Binder substitutions against a GntR family regulatory protein from Micromonosporaceae

Target sequence, possibly one domain of the protein: MPRQPVYEQVIDDVIRSIQSGTLQPGDKLPSIAELGEQYRASATPIRLALRILDERGWIEVHQGKGSFVAAEPPA

Starting binder sequence: SRDEIITIIILIIREFLGASDAELARLRRQFRTKYDEDLGLLKQALDRHIENAKSKISDPEDYALFRAGLEWALAEAERERAAAAQ

The site includes the target's N-terminal stretch, where a loop enters a helix at Val6, Tyr7 and Glu8, and a mostly helical region from Ser42 to Arg56. Binder helix 4 lies mainly against the former, and helix 1 against the latter. All structures and binding outcomes here are computed, not measured.

Each round makes substitutions in the parent, the best binder so far, which stays unchanged unless a variant outranks it.

1. Q: What does changing aspartate 62 to histidine in helix 4 do? A: The variant ranks worse. Asp62 hydrogen-bonds to target Ser42, a bond the bulkier ring may not reproduce, but the variant has no reliable pose to check.

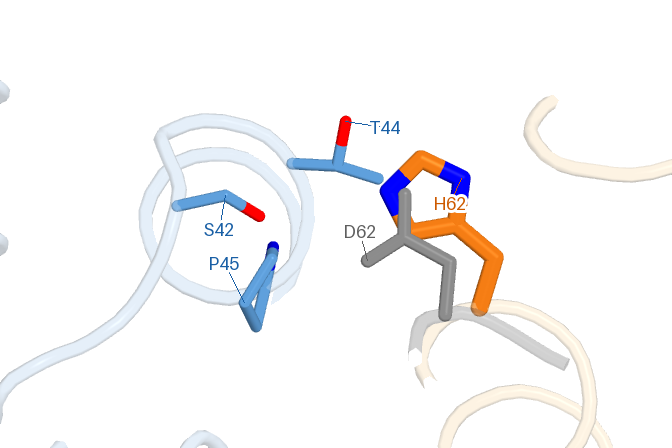
Aspartate 62 to histidine near target Ser42, with the old side chain gray, the new one orange and target residues blue. Only one of the repeated predictions is pictured each time, with dashes for its possible hydrogen bonds; only those that persist from model to model count as bonds in the text.

2. Q: How does leucine 11 to isoleucine in helix 1 fare? A: It is predicted to bind worse. Leu11 rests against target Ile52 and Glu55. The variant's placement is uncertain, but since both side chains are hydrophobic and equal in size, shape probably matters.

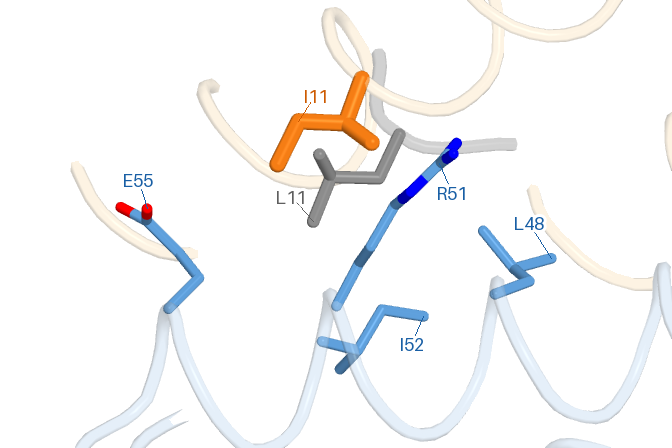
Leucine 11 to isoleucine, beside target Ile52 and Glu55.

3. Q: What follows from isoleucine 12 to methionine in helix 1? A: The design ranks worse. Ile12 makes a hydrophobic contact with target Leu48. Flexible methionine may fit less snugly, though no dependable complex emerges to show it.

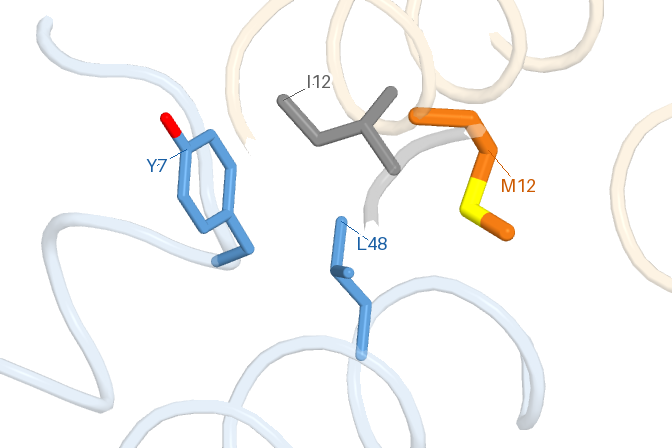
Isoleucine 12 to methionine, with target Tyr7 and Leu48.

4. Q: What about arginine 14 to tryptophan in helix 1? A: Predicted binding is worse. The substitution removes a positive charge near target Arg51, which might seem helpful. The variant cannot be placed reliably, and the contacts leave the result unexplained.

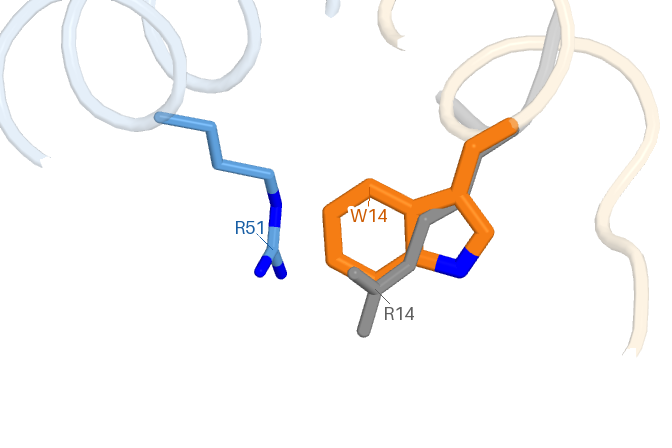
Arginine 14 to tryptophan, near target Arg51.

5. Q: How does leucine 11 to isoleucine do alongside isoleucine 12 to phenylalanine? A: The pair ranks worse. The original residues cover target Leu48, Ile52 and Glu55, while the new contacts are uncertain. Ile11 already ranks worse alone, so the ring's contribution is unknown.

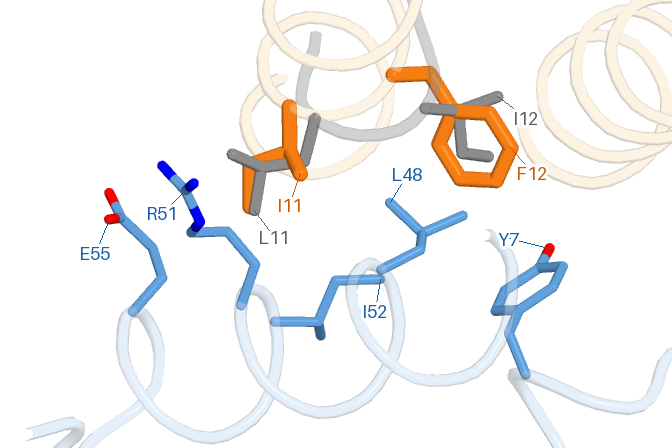
Leucine 11 to isoleucine and isoleucine 12 to phenylalanine, with target Leu48, Ile52 and Glu55.

6. Q: What comes of phenylalanine 16 to isoleucine with alanine 68 to phenylalanine? A: This variant is predicted to bind worse. Phe16 in helix 1 meets target Tyr7 and Thr44, while Ala68 in helix 4 grazes target Pro5 and Tyr7. With no trustworthy pose, lost packing and added crowding both remain possible.

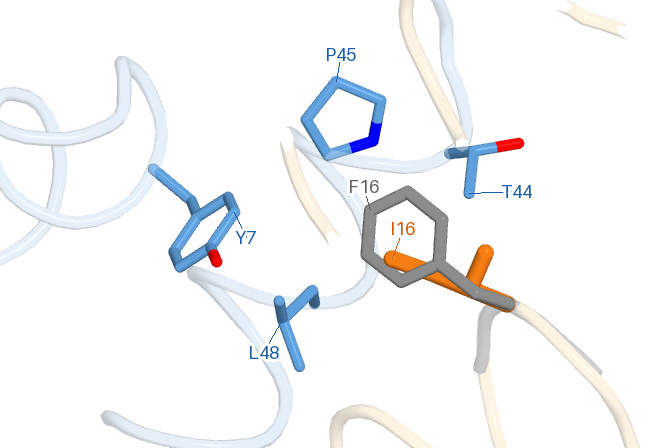
Phenylalanine 16 to isoleucine, overlaid on the parent's pose near target Tyr7 and Thr44.

7. Q: Where does leucine 11 to tyrosine with leucine 65 to histidine rank? A: It ranks worse. Leu65 in helix 4 nestles among target Pro5, Val6, Tyr7 and Pro45. Two polar rings may disturb both helices' packing, but their positions are unresolved and neither can be singled out.

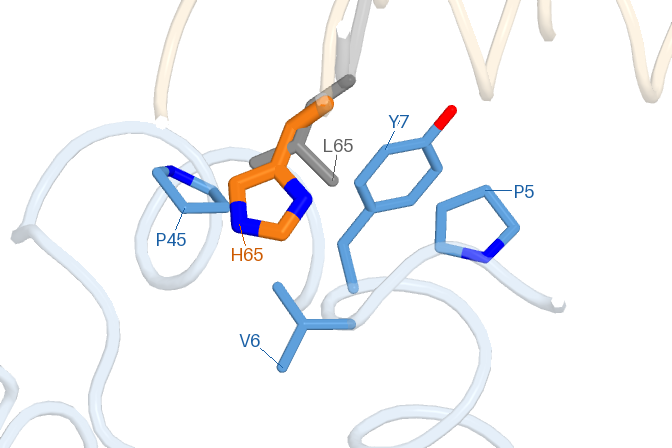
Leucine 65 to histidine, among target Pro5, Val6, Tyr7 and Pro45.

8. Q: And leucine 11 to isoleucine with phenylalanine 16 to glutamate? A: The prediction is for worse binding. No clear pose forms. A charge may poorly replace the ring against target Tyr7 and Thr44, although Ile11 alone could explain the decline.

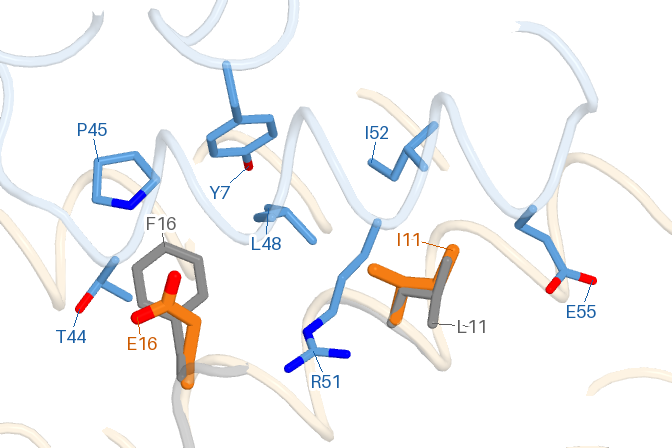
Leucine 11 to isoleucine and phenylalanine 16 to glutamate, overlaid on the parent's pose near target Tyr7, Thr44 and Ile52.

9. Q: What does threonine 7 to tyrosine in helix 1 do? A: It ranks worse. Binder Thr7 sits against target Glu55, where a large ring may not fit, though the variant's geometry is too uncertain to say.

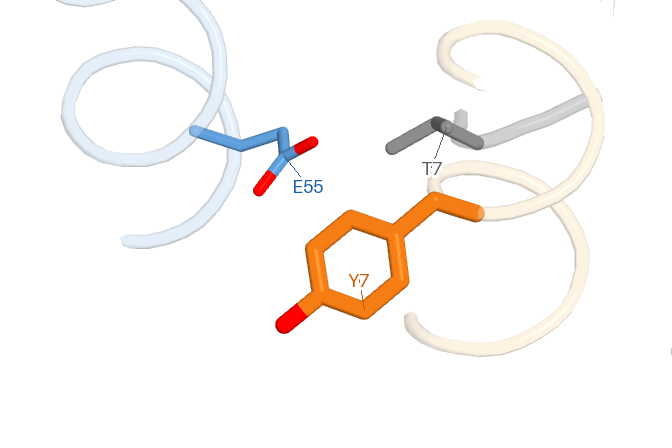
Threonine 7 to tyrosine, beside target Glu55.

10. Q: How does leucine 65 to glutamate fare? A: It is predicted to bind far better and becomes the parent. Leu65 has a backbone hydrogen bond with target Tyr7. Glu65 keeps the packing against target Pro5, Val6 and Pro45 and hydrogen-bonds to the backbone of both Val6 and Tyr7. Exposed amide groups at the start of a helix suit a carboxylate, which probably explains the gain. Elsewhere, binder Ile12 gains contact with target Tyr7 as binder Phe16 loses it, and binder Trp72 reaches target Arg3 and Gln4.

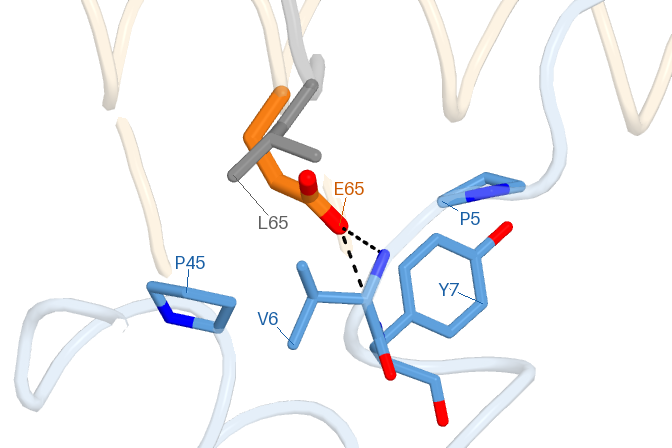
Leucine 65 to glutamate, with target Pro5, Val6, Tyr7 and Pro45.

11. Q: What about aspartate 62 to methionine with tryptophan 72 to arginine, both in helix 4? A: Together they rank far worse. Met62 touches target Thr44 but gives up the hydrogen bond to target Ser42. Trp72 spans target Pro2 through Pro5 and Glu8, whereas Arg72 keeps only Pro5 and Glu8, forming a salt bridge with the latter. Helix 1 also loses contacts. The bridge apparently cannot offset these losses, though each substitution's share is unknown.

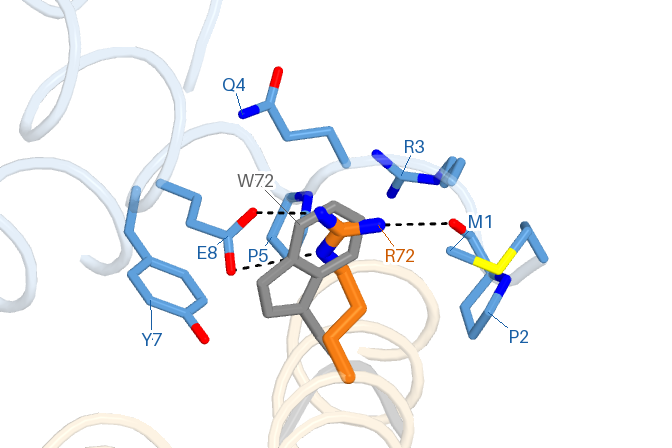
Tryptophan 72 to arginine, along target Pro2 through Pro5 and Glu8.

12. Q: What follows from tryptophan 72 to histidine? A: Predicted binding is worse. His72 touches target Pro5 and hydrogen-bonds to target Glu8, but seems too small to cover the rest of the loop. Binder Glu65 also loses its bond to the target's Tyr7 backbone.

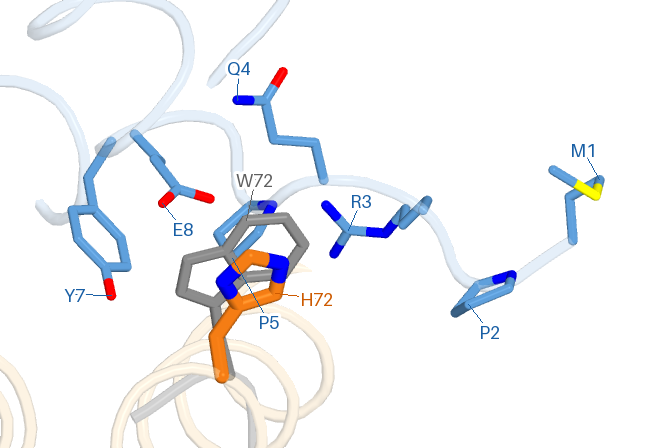
Tryptophan 72 to histidine, along target Pro2 through Pro5 and Glu8.

13. Q: Where does phenylalanine 16 to methionine rank? A: It ranks worse. Phe16 now lies against target Thr44 and Pro45, while Met16 reaches only Thr44, suggesting that the broad ring fits better. Binder Glu15 also loses contact with target Thr44 and its salt bridge to target Arg47.

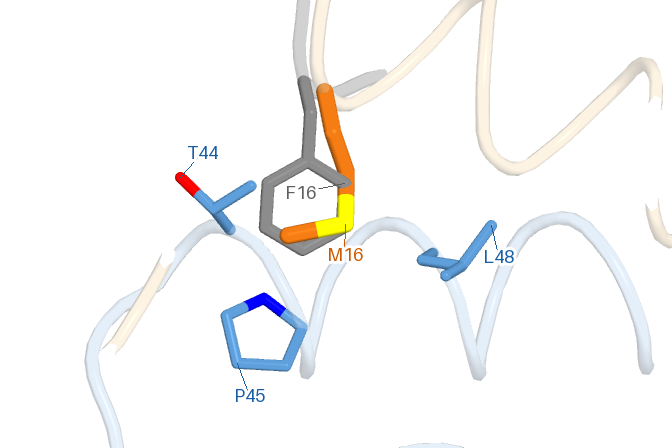
Phenylalanine 16 to methionine, near target Thr44 and Pro45.

14. Q: What comes of alanine 73 to glutamine in helix 4? A: The variant ranks better and is carried forward. Ala73 has no consistent contact, whereas the longer, polar Gln73 hydrogen-bonds to target Tyr7. That bond appears to outweigh a lost salt bridge between binder Glu15 and target Arg51.

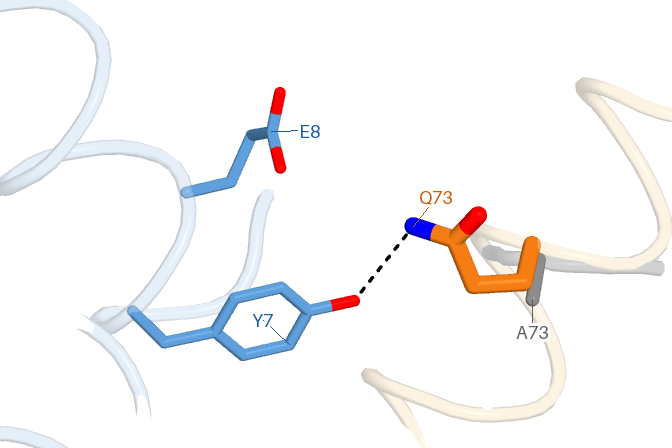
Alanine 73 to glutamine, beside target Tyr7 and Glu8.

15. Q: How does glutamate 15 to lysine in helix 1 do? A: It is predicted to bind far worse. Glu15 fits against target Thr44, Arg47 and Leu48, which Lys15 only brushes, and binder Ile12 loses target Leu48. The nearby target arginines probably repel the reversed charge.

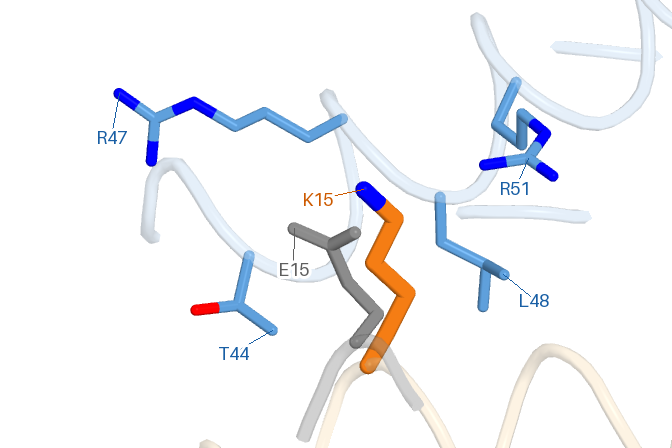
Glutamate 15 to lysine, with target Thr44, Arg47, Leu48 and Arg51.

16. Q: And phenylalanine 16 to alanine? A: The design ranks worse. The ring covers target Thr44 and Pro45, but a methyl group scarcely reaches Thr44, and binder Glu15 loses target Leu48. As in round 13, reduced packing is the likely cause.

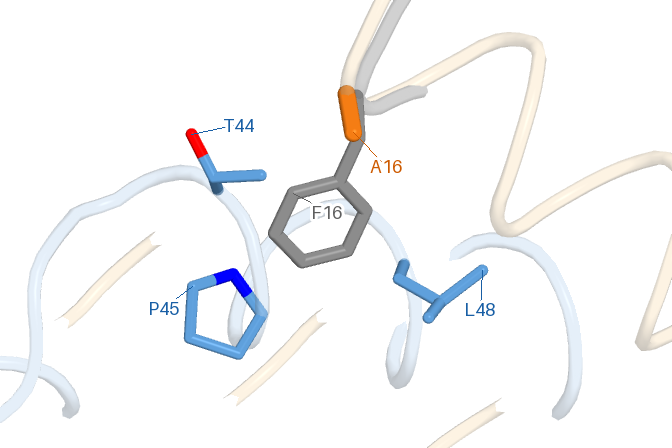
Phenylalanine 16 to alanine, near target Thr44, Pro45 and Leu48.

17. Q: What does leucine 11 to tyrosine do on its own? A: It ranks far worse. Leu11 contacts target Arg51 and Ile52, whereas Tyr11 meets target Leu48 and the binder shifts. Binder Ile8 loses target Ile52, and binder Ile12 loses target Tyr7 and Leu48. Binder Glu4 gains target Ile52 and a salt bridge to target Arg56, but approaches the like-charged target Glu8. The ring seems too bulky for the original arrangement.

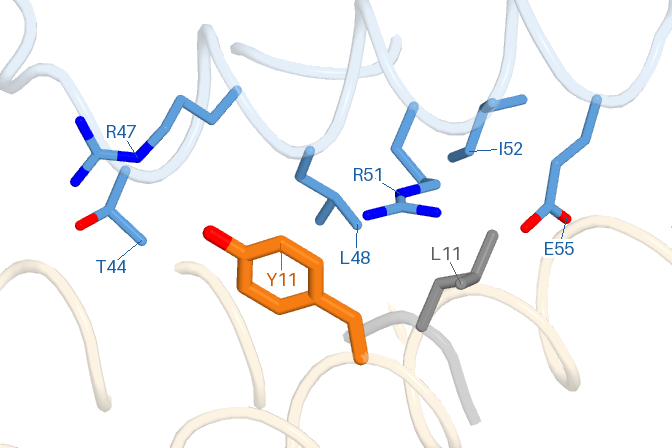
Leucine 11 to tyrosine, with target Leu48, Arg51 and Ile52.

18. Q: What about isoleucine 8 to alanine in helix 1 with alanine 75 to leucine in helix 4? A: The pair is predicted to bind better, and both enter the parent. Ile8 contacts target Tyr7 and Ile52, while Ala8 only skims target Ile52 and Arg56. Leu75, like Ala75, touches target Pro2. Binder Thr7 regains target Glu55, and binder Gln73 adds a hydrogen bond to target Glu8. The helices may settle more comfortably, but neither substitution can be credited alone.

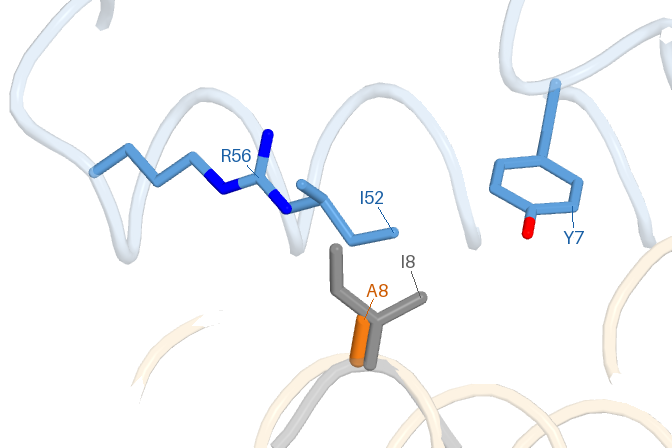
Isoleucine 8 to alanine, near target Tyr7, Ile52 and Arg56.

19. Q: How does arginine 14 to lysine fare? A: It ranks about the same, so the parent stays. Either residue puts a positive charge near target Arg51, which plausibly explains the similarity.

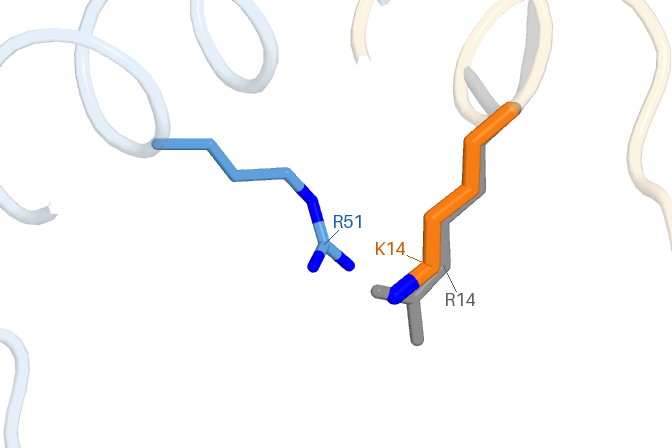
Arginine 14 to lysine, near target Arg51.

The best design comes from round 18 and is predicted to bind far better than the start. It carries Ala8, Glu65, Gln73 and Leu75: SRDEIITAIILIIREFLGASDAELARLRRQFRTKYDEDLGLLKQALDRHIENAKSKISDPEDYAEFRAGLEWQLLEAERERAAAAQ

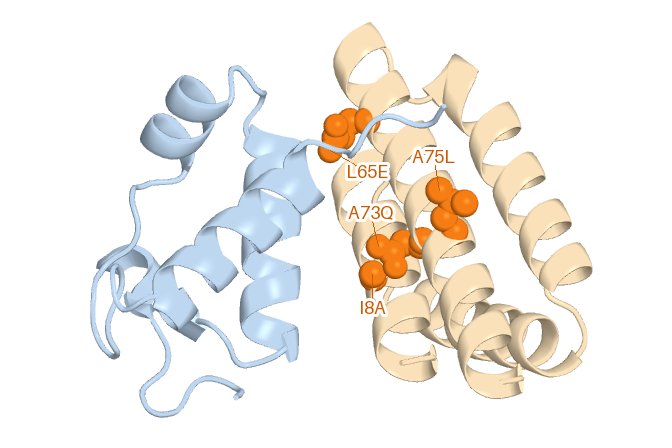
The final complex, with the target pale blue, the binder pale orange and side chains that differ from the start as orange spheres.

On binder helix 4, the predictions favor glutamate at 65 to bond with the target's Val6 and Tyr7 backbone, tryptophan at 72 to cover the N-terminal loop, glutamine at 73 to reach target Tyr7 and Glu8, and aspartate at 62 for target Ser42. On helix 1, they favor leucine at 11, isoleucine at 12 and phenylalanine at 16 along the target helix from Thr44 to Ile52, with glutamate at 15 beside target Arg47. Alanine at 8 and leucine at 75 are supported only as a pair.

The predictions argue against a positive charge at 15, large rings at 7, 11 or 14, and smaller side chains at 16 or 72. Even conservative hydrophobic substitutions at 11 and 12 rank worse in the starting design, suggesting that this surface selects for shape as well as hydrophobicity.